Researcher: The target is a DUF1795 domain-containing protein from Pirellulaceae: MPATFDEFGLRFLYPDNWTSVVDEEEAGNSATLQLPSGGFCSIVRDQSQNLDEQLVDEIRDAIIAEYNEVESEILPIDQFFDNGLAVDLKFYYLDLLVMLRTIVTRIAGQRFVIQIQSESRDFDANEMVFAAILKQLRECDPSDE

The starting minibinder is: MSRREFLRRIYRMLSIIHRALDKLYLQRGARRLGVDELDENDPEYQAFMREARAKLAAFDEKERELEEEE

Modelled complex:
């Protein structure tokens, strides 16, 4: 039985063995889904005036400053949404090879930063679930005609 | 004002990322040993936790500095 996410005007189904955590300091702006395998999927409503590129650059630079052997790849955004930017960062933490996917996009007139993180092999194993979540988020935008 | 708030969110993001990585590392260690949780009395566990807490505290402190009004 899937669980339902219903925050920020976004609605989607996700596996019911994932844990939803709402940060009370960021209530109404941030939510995180925790995978049993140790990864997460977070959704943050961003109200800053920065360009999408500035958001992604600052996130990438913060990761480079803190982790080792960071590799960056810009993805075609049209794989996920009709607007925004998508970047994959692969990096090492201790002996873990980590994948962090960051997507900045506008859904129903609001800007969101969506981040999906897990160990690289777990990312591959969950890729269909991540894709299904992103597809459901894409369908929350009524301006797509 | 929005630049300061954006930087605060970056450090909050780093804290979330790092907490998840620490959890993943501990879970894989426990799985490798066939136990539910690692031994908290193990010196290697204690050293890891000390470094993990210090790094998370540094991110949290940066976030708090950016929340303060001046």
């Amino acid at each position: 039985m899937p669980a339902t996410f219903d925050e920020f005007g976004l609605r989607f189904l996700y596996p019911d063995n994932w844990t939803s955590v709402v940060d009370e300091e960021e209530a109404g702006n941030s939510a995180t889904l925790q995978l049993p395998s140790g990864g997460f999927c977070s959704i943050v409503r961003d109200q800053s005036q920065n360009l999408d590129e500035q958001l992604v650059d600052e996130i990438r630079d913060a990761i480079i400053a803190e982790y080792n052997e960071v590799e960056s790849e810009i993805l075609p955004i049209d794989q996920f949404f009709d607007n925004g930017l998508a970047v994959d960062l692969k990096f090492y933490y201790l002996d873990l090879l980590v994948m962090l996917r960051t997507i900045v996009t506008r859904i129903a007139g609001q800007r969101f930063v969506i981040q999906i993180q897990s160990e690289s092999r777990d990312f591959d194993a969950n890729e269909m679930v991540f894709a299904a979540i992103l597809k459901q988020l894409r369908e929350c935008d009524p301006s797509d005609e | 004002m929005s630049r300061r708030e954006f930087l605060r969110r970056i450090y909050r993001m780093l804290s979330i990322i790092h907490r998840a990585l620490d959890k993943l590392y501990l879970q894989r260690g426990a799985r490798r040993l066939g136990v539910d949780e690692l031994d908290e009395n193990d010196p290697e566990y204690q050293a890891f936790m000390r470094e993990a807490r210090a790094k998370l505290a540094a991110f949290d402190e940066k976030e708090r500095e950016l929340e303060e009004e001046e």

How does it sit?

Modeller: Every structure and binding effect here is computed, not measured. The binder's first helix crosses a hydrophobic surface including target Phe40, Ile59 and Tyr93, with arginines pairing with nearby acidic residues. Its second helix reaches target Glu66 and Leu94.

Researcher: Binder Leu14 rests against target Ala62 and Glu66, and Ala20 against target Phe40. What is your verdict on p.Leu14Gly with p.Ala20Ile?

Modeller: Very unfavourable; predicted binding plunges. No reliable pose emerges. Glycine may cost packing and helix stability, though neither change is isolated.

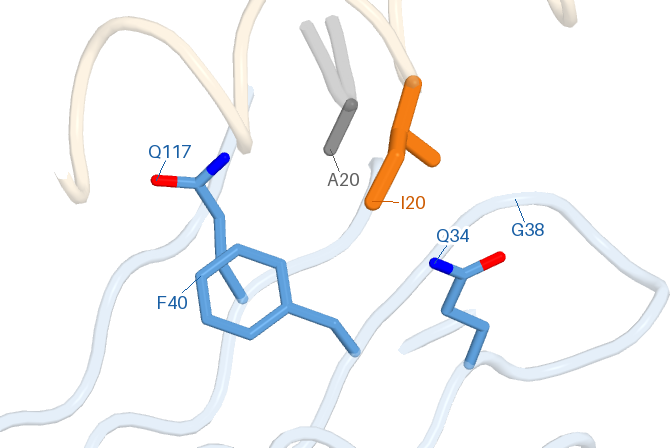
Change p.Ala20Ile near target Phe40, with the old side chain gray, the new orange and target residues blue. In every panel, a dashed line is a polar contact in that particular model; the description keeps to bonds found in a majority of the models.

Researcher: Binder Arg8 pairs with target Glu26, while Leu24 touches target Leu96 and Glu119. Summarise the consequence of p.Arg8Tyr with p.Leu24His.

Modeller: Reduced predicted binding. Tyr8 hydrogen-bonds to target Glu25, and His24 to the target backbone, perhaps too little to replace a salt bridge and hydrophobic packing.

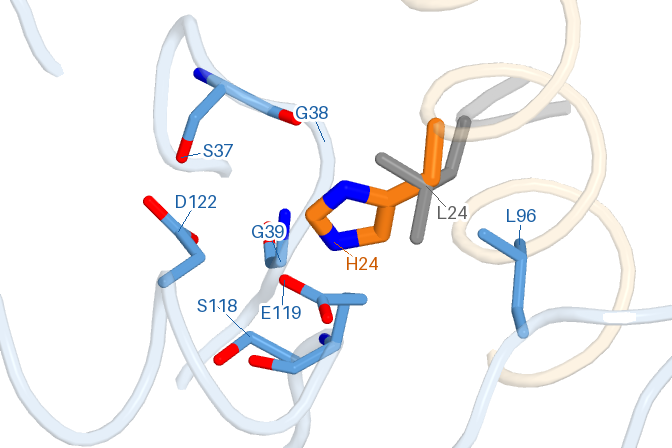
Change p.Leu24His near target Ser37, Leu96 and Glu119.

Researcher: Binder Phe6 touches target Leu55 and Glu58; Ile17 meets target Phe40, Tyr67 and Gln117. How would p.Phe6Leu with p.Ile17Asn fare?

Modeller: Likely far better, so this becomes the parent sequence on which trials build. Leu6 adds target Gln54, Asn17 hydrogen-bonds to target Gln115, and binder Tyr11 now reaches target Glu66. Satisfying the glutamine's amide may help, but either change could be responsible.

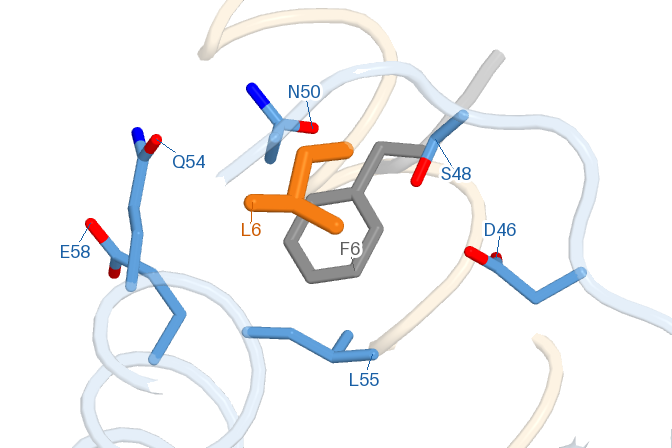
Change p.Phe6Leu near target Gln54, Leu55 and Glu58.

Researcher: Binder Met1's backbone bonds to target Asn50, while Leu6 and Tyr11 lie along the target helix. Would p.Met1Gln, p.Leu6Asn and p.Tyr11Arg raise or lower binding?

Modeller: Lower it sharply, by prediction. The binder's placement becomes uncertain, possibly because polar replacements weaken packing along that helix.

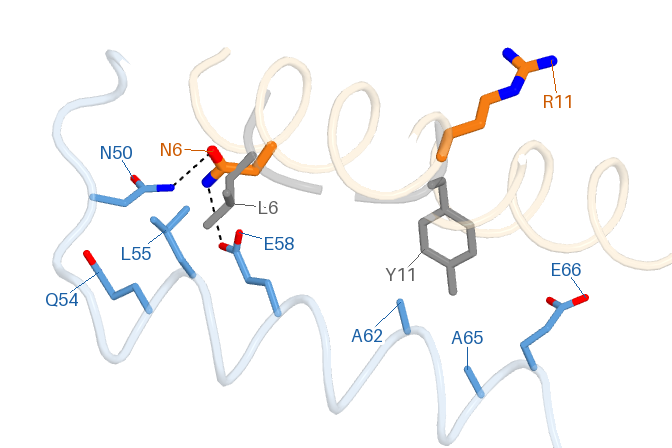
Changes p.Leu6Asn and p.Tyr11Arg near target Leu55 and Glu66.

Researcher: Binder His18 bonds to target Tyr67 and Tyr93, Leu24 touches target Leu96, and Lys55 pairs with target Glu66. Do p.His18Ile, p.Leu24His and p.Lys55Asp raise binding?

Modeller: They don't; predicted binding falls steeply. His24 still touches target Leu96, but Ile18 loses the hydrogen bonds and Asp55 trades the salt bridge for target Tyr93. Those polar losses probably matter.

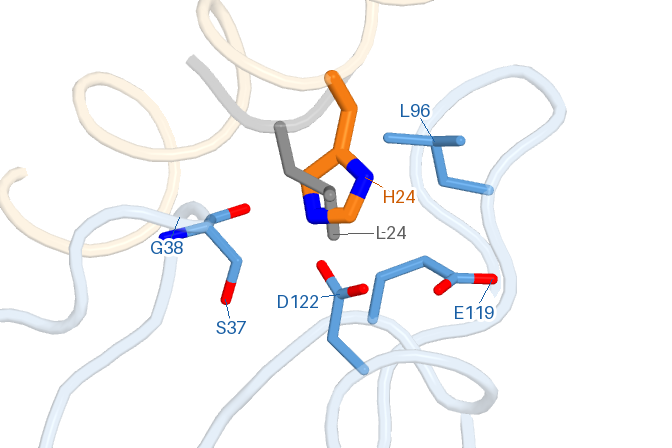
Change p.Leu24His near target Leu96 and Glu119, with the old binder overlaid on the new pose.

Researcher: Binder Asn17 bonds to target Gln115; Tyr25 touches target Leu94 and Leu96. Claim: p.Asn17Leu with p.Tyr25Phe binds better. Agree?

Modeller: Disagree; it is modelled as far worse. Leu17 retains target Phe40 but cannot bond to Gln115, while Phe25 exchanges target Leu96 for Asp95. This suggests a polar preference at binder position 17.

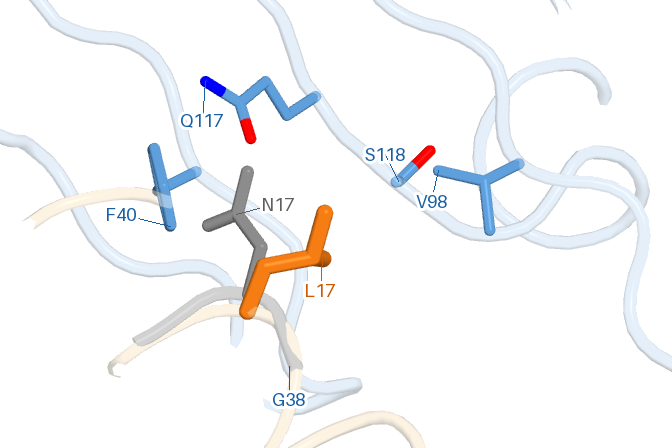
Change p.Asn17Leu near target Phe40 and Gln117, with the old binder overlaid on the new pose.

Researcher: Binder Asp22 bonds to target Tyr93, Lys23 grazes target Gln34, and Lys55 pairs with target Glu66. Your verdict on p.Asp22Phe, p.Lys23Leu and p.Lys55His?

Modeller: Strongly unfavourable for predicted binding. Without a dependable pose, losing Lys55's charge is only a possible explanation.

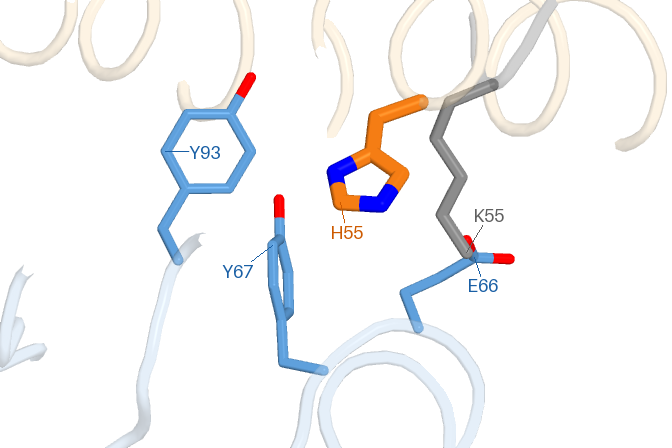
Change p.Lys55His near target Glu66, Tyr67 and Tyr93.

Researcher: Binder Met13 touches target Ile59 and Gln115; Leu14 meets target Ala62, Ile63 and Glu66. Summarise p.Met13Trp with p.Leu14Tyr.

Modeller: Greatly reduced binding is expected. No convincing arrangement appears; the large rings may crowd the target helix.

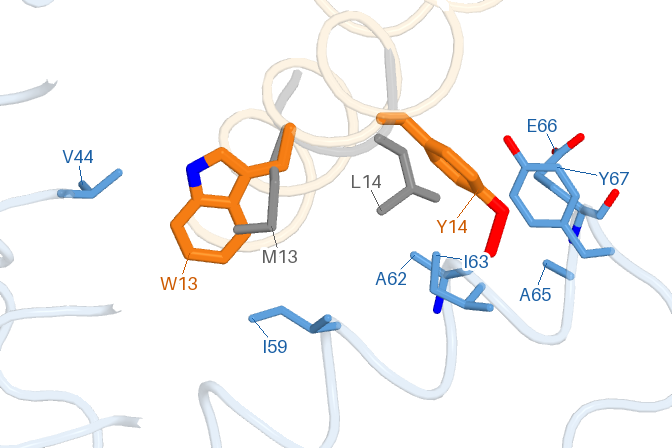
Changes p.Leu14Tyr and p.Met13Trp near target Ile59 and Ala62.

Researcher: Binder Met13 and Asn17 both contact target Gln115. How would p.Met13Leu with p.Asn17Pro fare against the parent sequence?

Modeller: Likely far worse. The modelled pose is unresolved. Proline lacks asparagine's hydrogen-bonding side chain and probably distorts the helix.

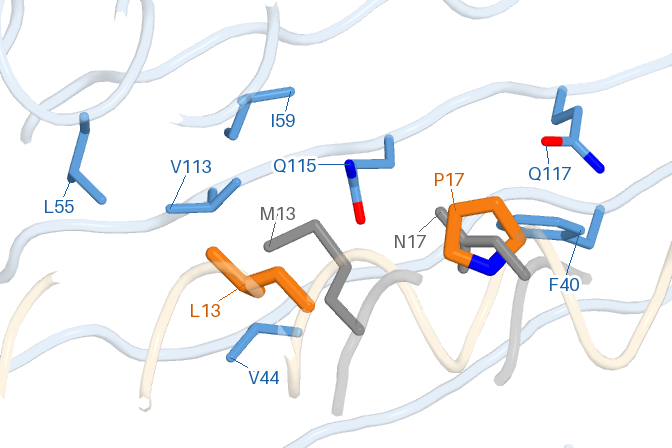
Changes p.Asn17Pro and p.Met13Leu near target Phe40 and Gln115.

Researcher: Binder Leu6 touches target Gln54, Leu55 and Glu58; Phe59 leans on target Glu66. Would p.Leu6Phe with p.Phe59Arg raise or lower binding?

Modeller: Lower it greatly, according to the prediction. There are no trustworthy contacts to explain why. Phe6 fits in the starting design, so its return may not be the whole cause.

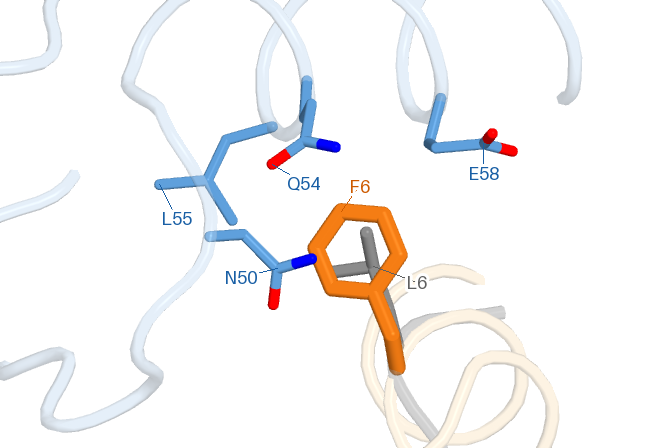
Change p.Leu6Phe near target Leu55 and Glu58.

Researcher: Binder Ile16 only grazes target Asp23, and Gln27 skims the target's Ser37 loop. Say whether p.Ile16Lys with p.Gln27Ile raises binding.

Modeller: It does in the prediction, and both changes carry forward. Lys16 replaces binder Arg12 in pairing with target Asp23, while Ile27 settles against target Ser37. Either firmer contact could help.

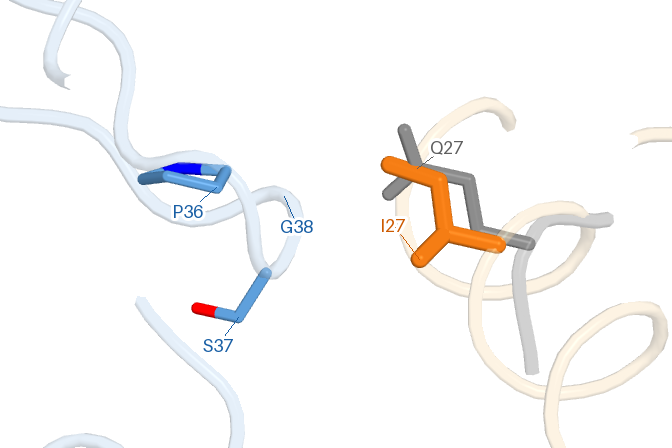
Change p.Gln27Ile near target Pro36, Ser37 and Gly38.

Researcher: Binder Arg3 pairs with target Glu58; Leu14 nestles against target Ala62 and Ile63. Claim: p.Arg3Glu with p.Leu14Pro binds better. Agree?

Modeller: Disagree; computed binding is far worse. No clear pose forms. Charge repulsion and a proline-disrupted helix are both plausible causes.

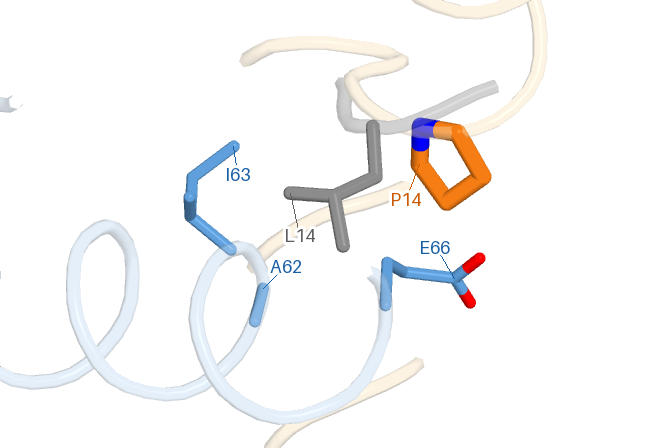
Change p.Leu14Pro near target Ala62, Ile63 and Glu66.

Researcher: Binder Ile10 touches target Glu58 and Ile59, Lys16 pairs with target Asp23, and Ala20 meets target Phe40. Your verdict on p.Ile10Leu, p.Lys16Glu and p.Ala20Tyr?

Modeller: Very unfavourable; predicted binding drops sharply. The binder shifts, with Leu10 reaching target Ile63 and Tyr20 moving to target Ser37 and Gly38. Glu16 loses the salt bridge and is probably repelled by the acidic loop.

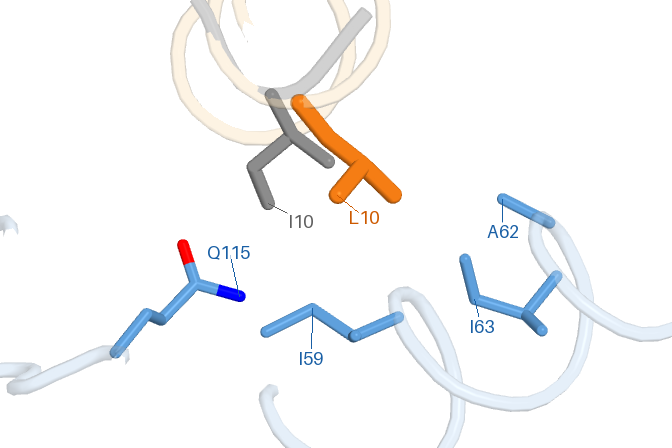
Change p.Ile10Leu near target Ile59 and Ile63, with the old binder overlaid on the new pose.

Researcher: Binder Ala20 touches target Phe40, Asp22 bonds to target Tyr93, and Leu24 meets target Gly38, Leu96 and Glu119. Summarise p.Ala20His, p.Asp22Val and p.Leu24Met.

Modeller: Enhanced predicted binding; this becomes the parent sequence. His20 adds target Gln34 and Met24 adds target Ser118. Broader packing seems to outweigh the loss of hydrogen bonds from binder positions 18 and 22 to target Tyr93.

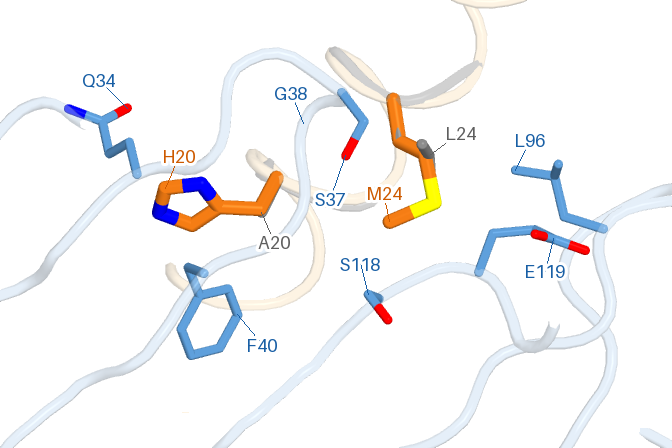
Changes p.Leu24Met and p.Ala20His near target Gln34, Phe40 and Ser118.

Researcher: Binder Met24 spans target Gly38, Leu96, Ser118 and Glu119; Lys55 pairs with target Glu66. How would p.Met24Ser with p.Lys55Arg fare?

Modeller: Likely on par, so the parent sequence stays. Ser24 hydrogen-bonds to target Gly38's backbone, perhaps offsetting lost packing. Arg55 keeps the bond to target Glu66's backbone without the salt bridge.

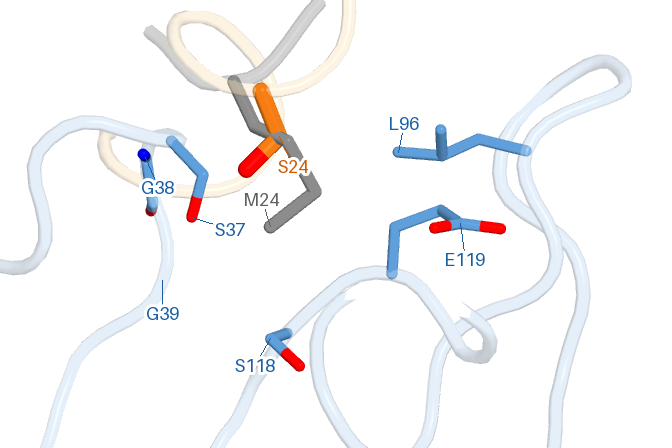
Change p.Met24Ser near target Gly38 and Leu96.

Researcher: Binder Leu6 and Ile10 touch target Glu58, while Ile10 and Met13 share target Ile59. Would p.Leu6Asn, p.Ile10Leu and p.Met13Ser raise or lower binding?

Modeller: They are expected to lower it. Asn6 bonds to target Asn50 and Leu10 meets target Ile59 and Ala62, but Ser13 scarcely reaches target Gln115. Losing methionine's hydrophobic packing may be the cost.

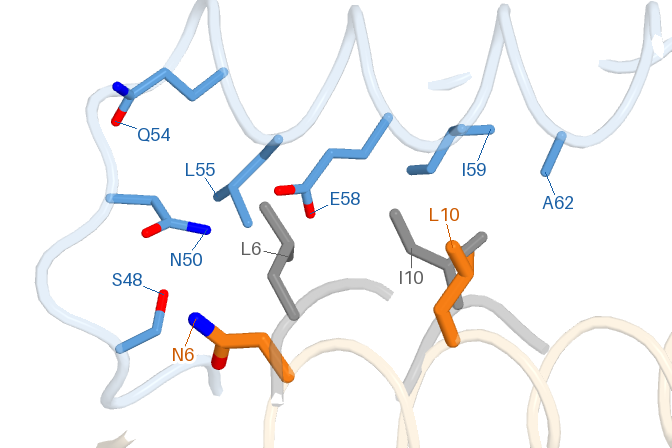
Changes p.Ile10Leu and p.Leu6Asn near target Asn50 and Ile59.

Researcher: Binder His20 touches target Gln34 and Phe40; Arg28 pairs with target Asp95. Do p.His20Phe and p.Arg28Tyr raise binding?

Modeller: They don't; predicted binding is about flat, and neither is kept. Phe20 adds target Thr32, and Tyr28 lies against target Leu96 and Glu119. Extra packing may balance salt bridges lost at binder positions 16 and 28.

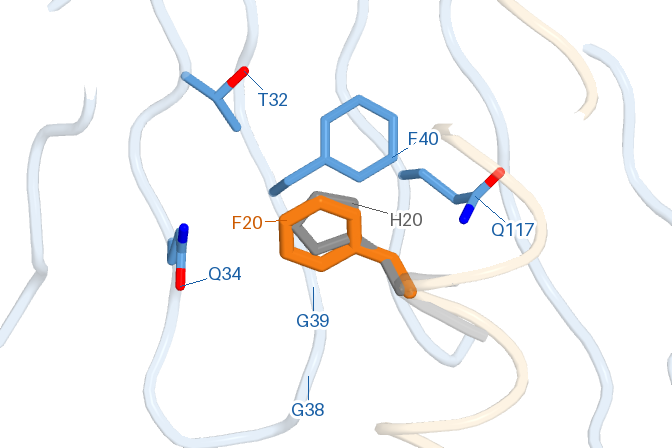
Change p.His20Phe near target Thr32, Gln34 and Phe40.

Researcher: Which design ranks best overall?

Modeller: The one carrying p.Phe6Leu, p.Ile16Lys, p.Ile17Asn, p.Ala20His, p.Asp22Val, p.Leu24Met and p.Gln27Ile, predicted to bind far better than the start: MSRRELLRRIYRMLSKNHRHLVKMYLIRGARRLGVDELDENDPEYQAFMREARAKLAAFDEKERELEEEE

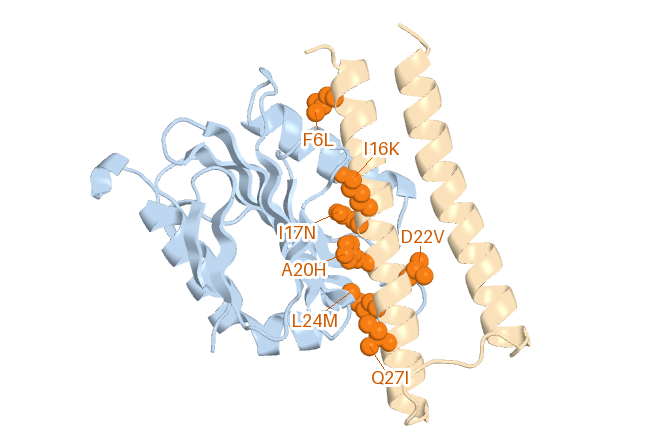
The final complex, with the target pale blue, the binder pale orange and side chains differing from the start as orange spheres.

Researcher: What does this target want from a binder?

Modeller: Every trial combines changes, so individual preferences are inferred. The predictions favour an unbroken first helix with medium-sized hydrophobic side chains at binder positions 6, 10, 13 and 14 against the target helix, and Leu21 among target Tyr67, Phe91 and Tyr93. They also favour hydrogen-bonding partners: binder Asn17 for target Gln115, and binder His18 for target Tyr67.

Positive side chains at binder positions 3, 12, 16 and 55 suit target Glu58, Glu26, Asp23 and Glu66, respectively. Binder position 20 accommodates histidine or phenylalanine, 24 methionine or serine, and 27 isoleucine. The predictions argue against proline or glycine within the first helix, large rings at binder positions 13 and 14, and acidic side chains facing the target's acids.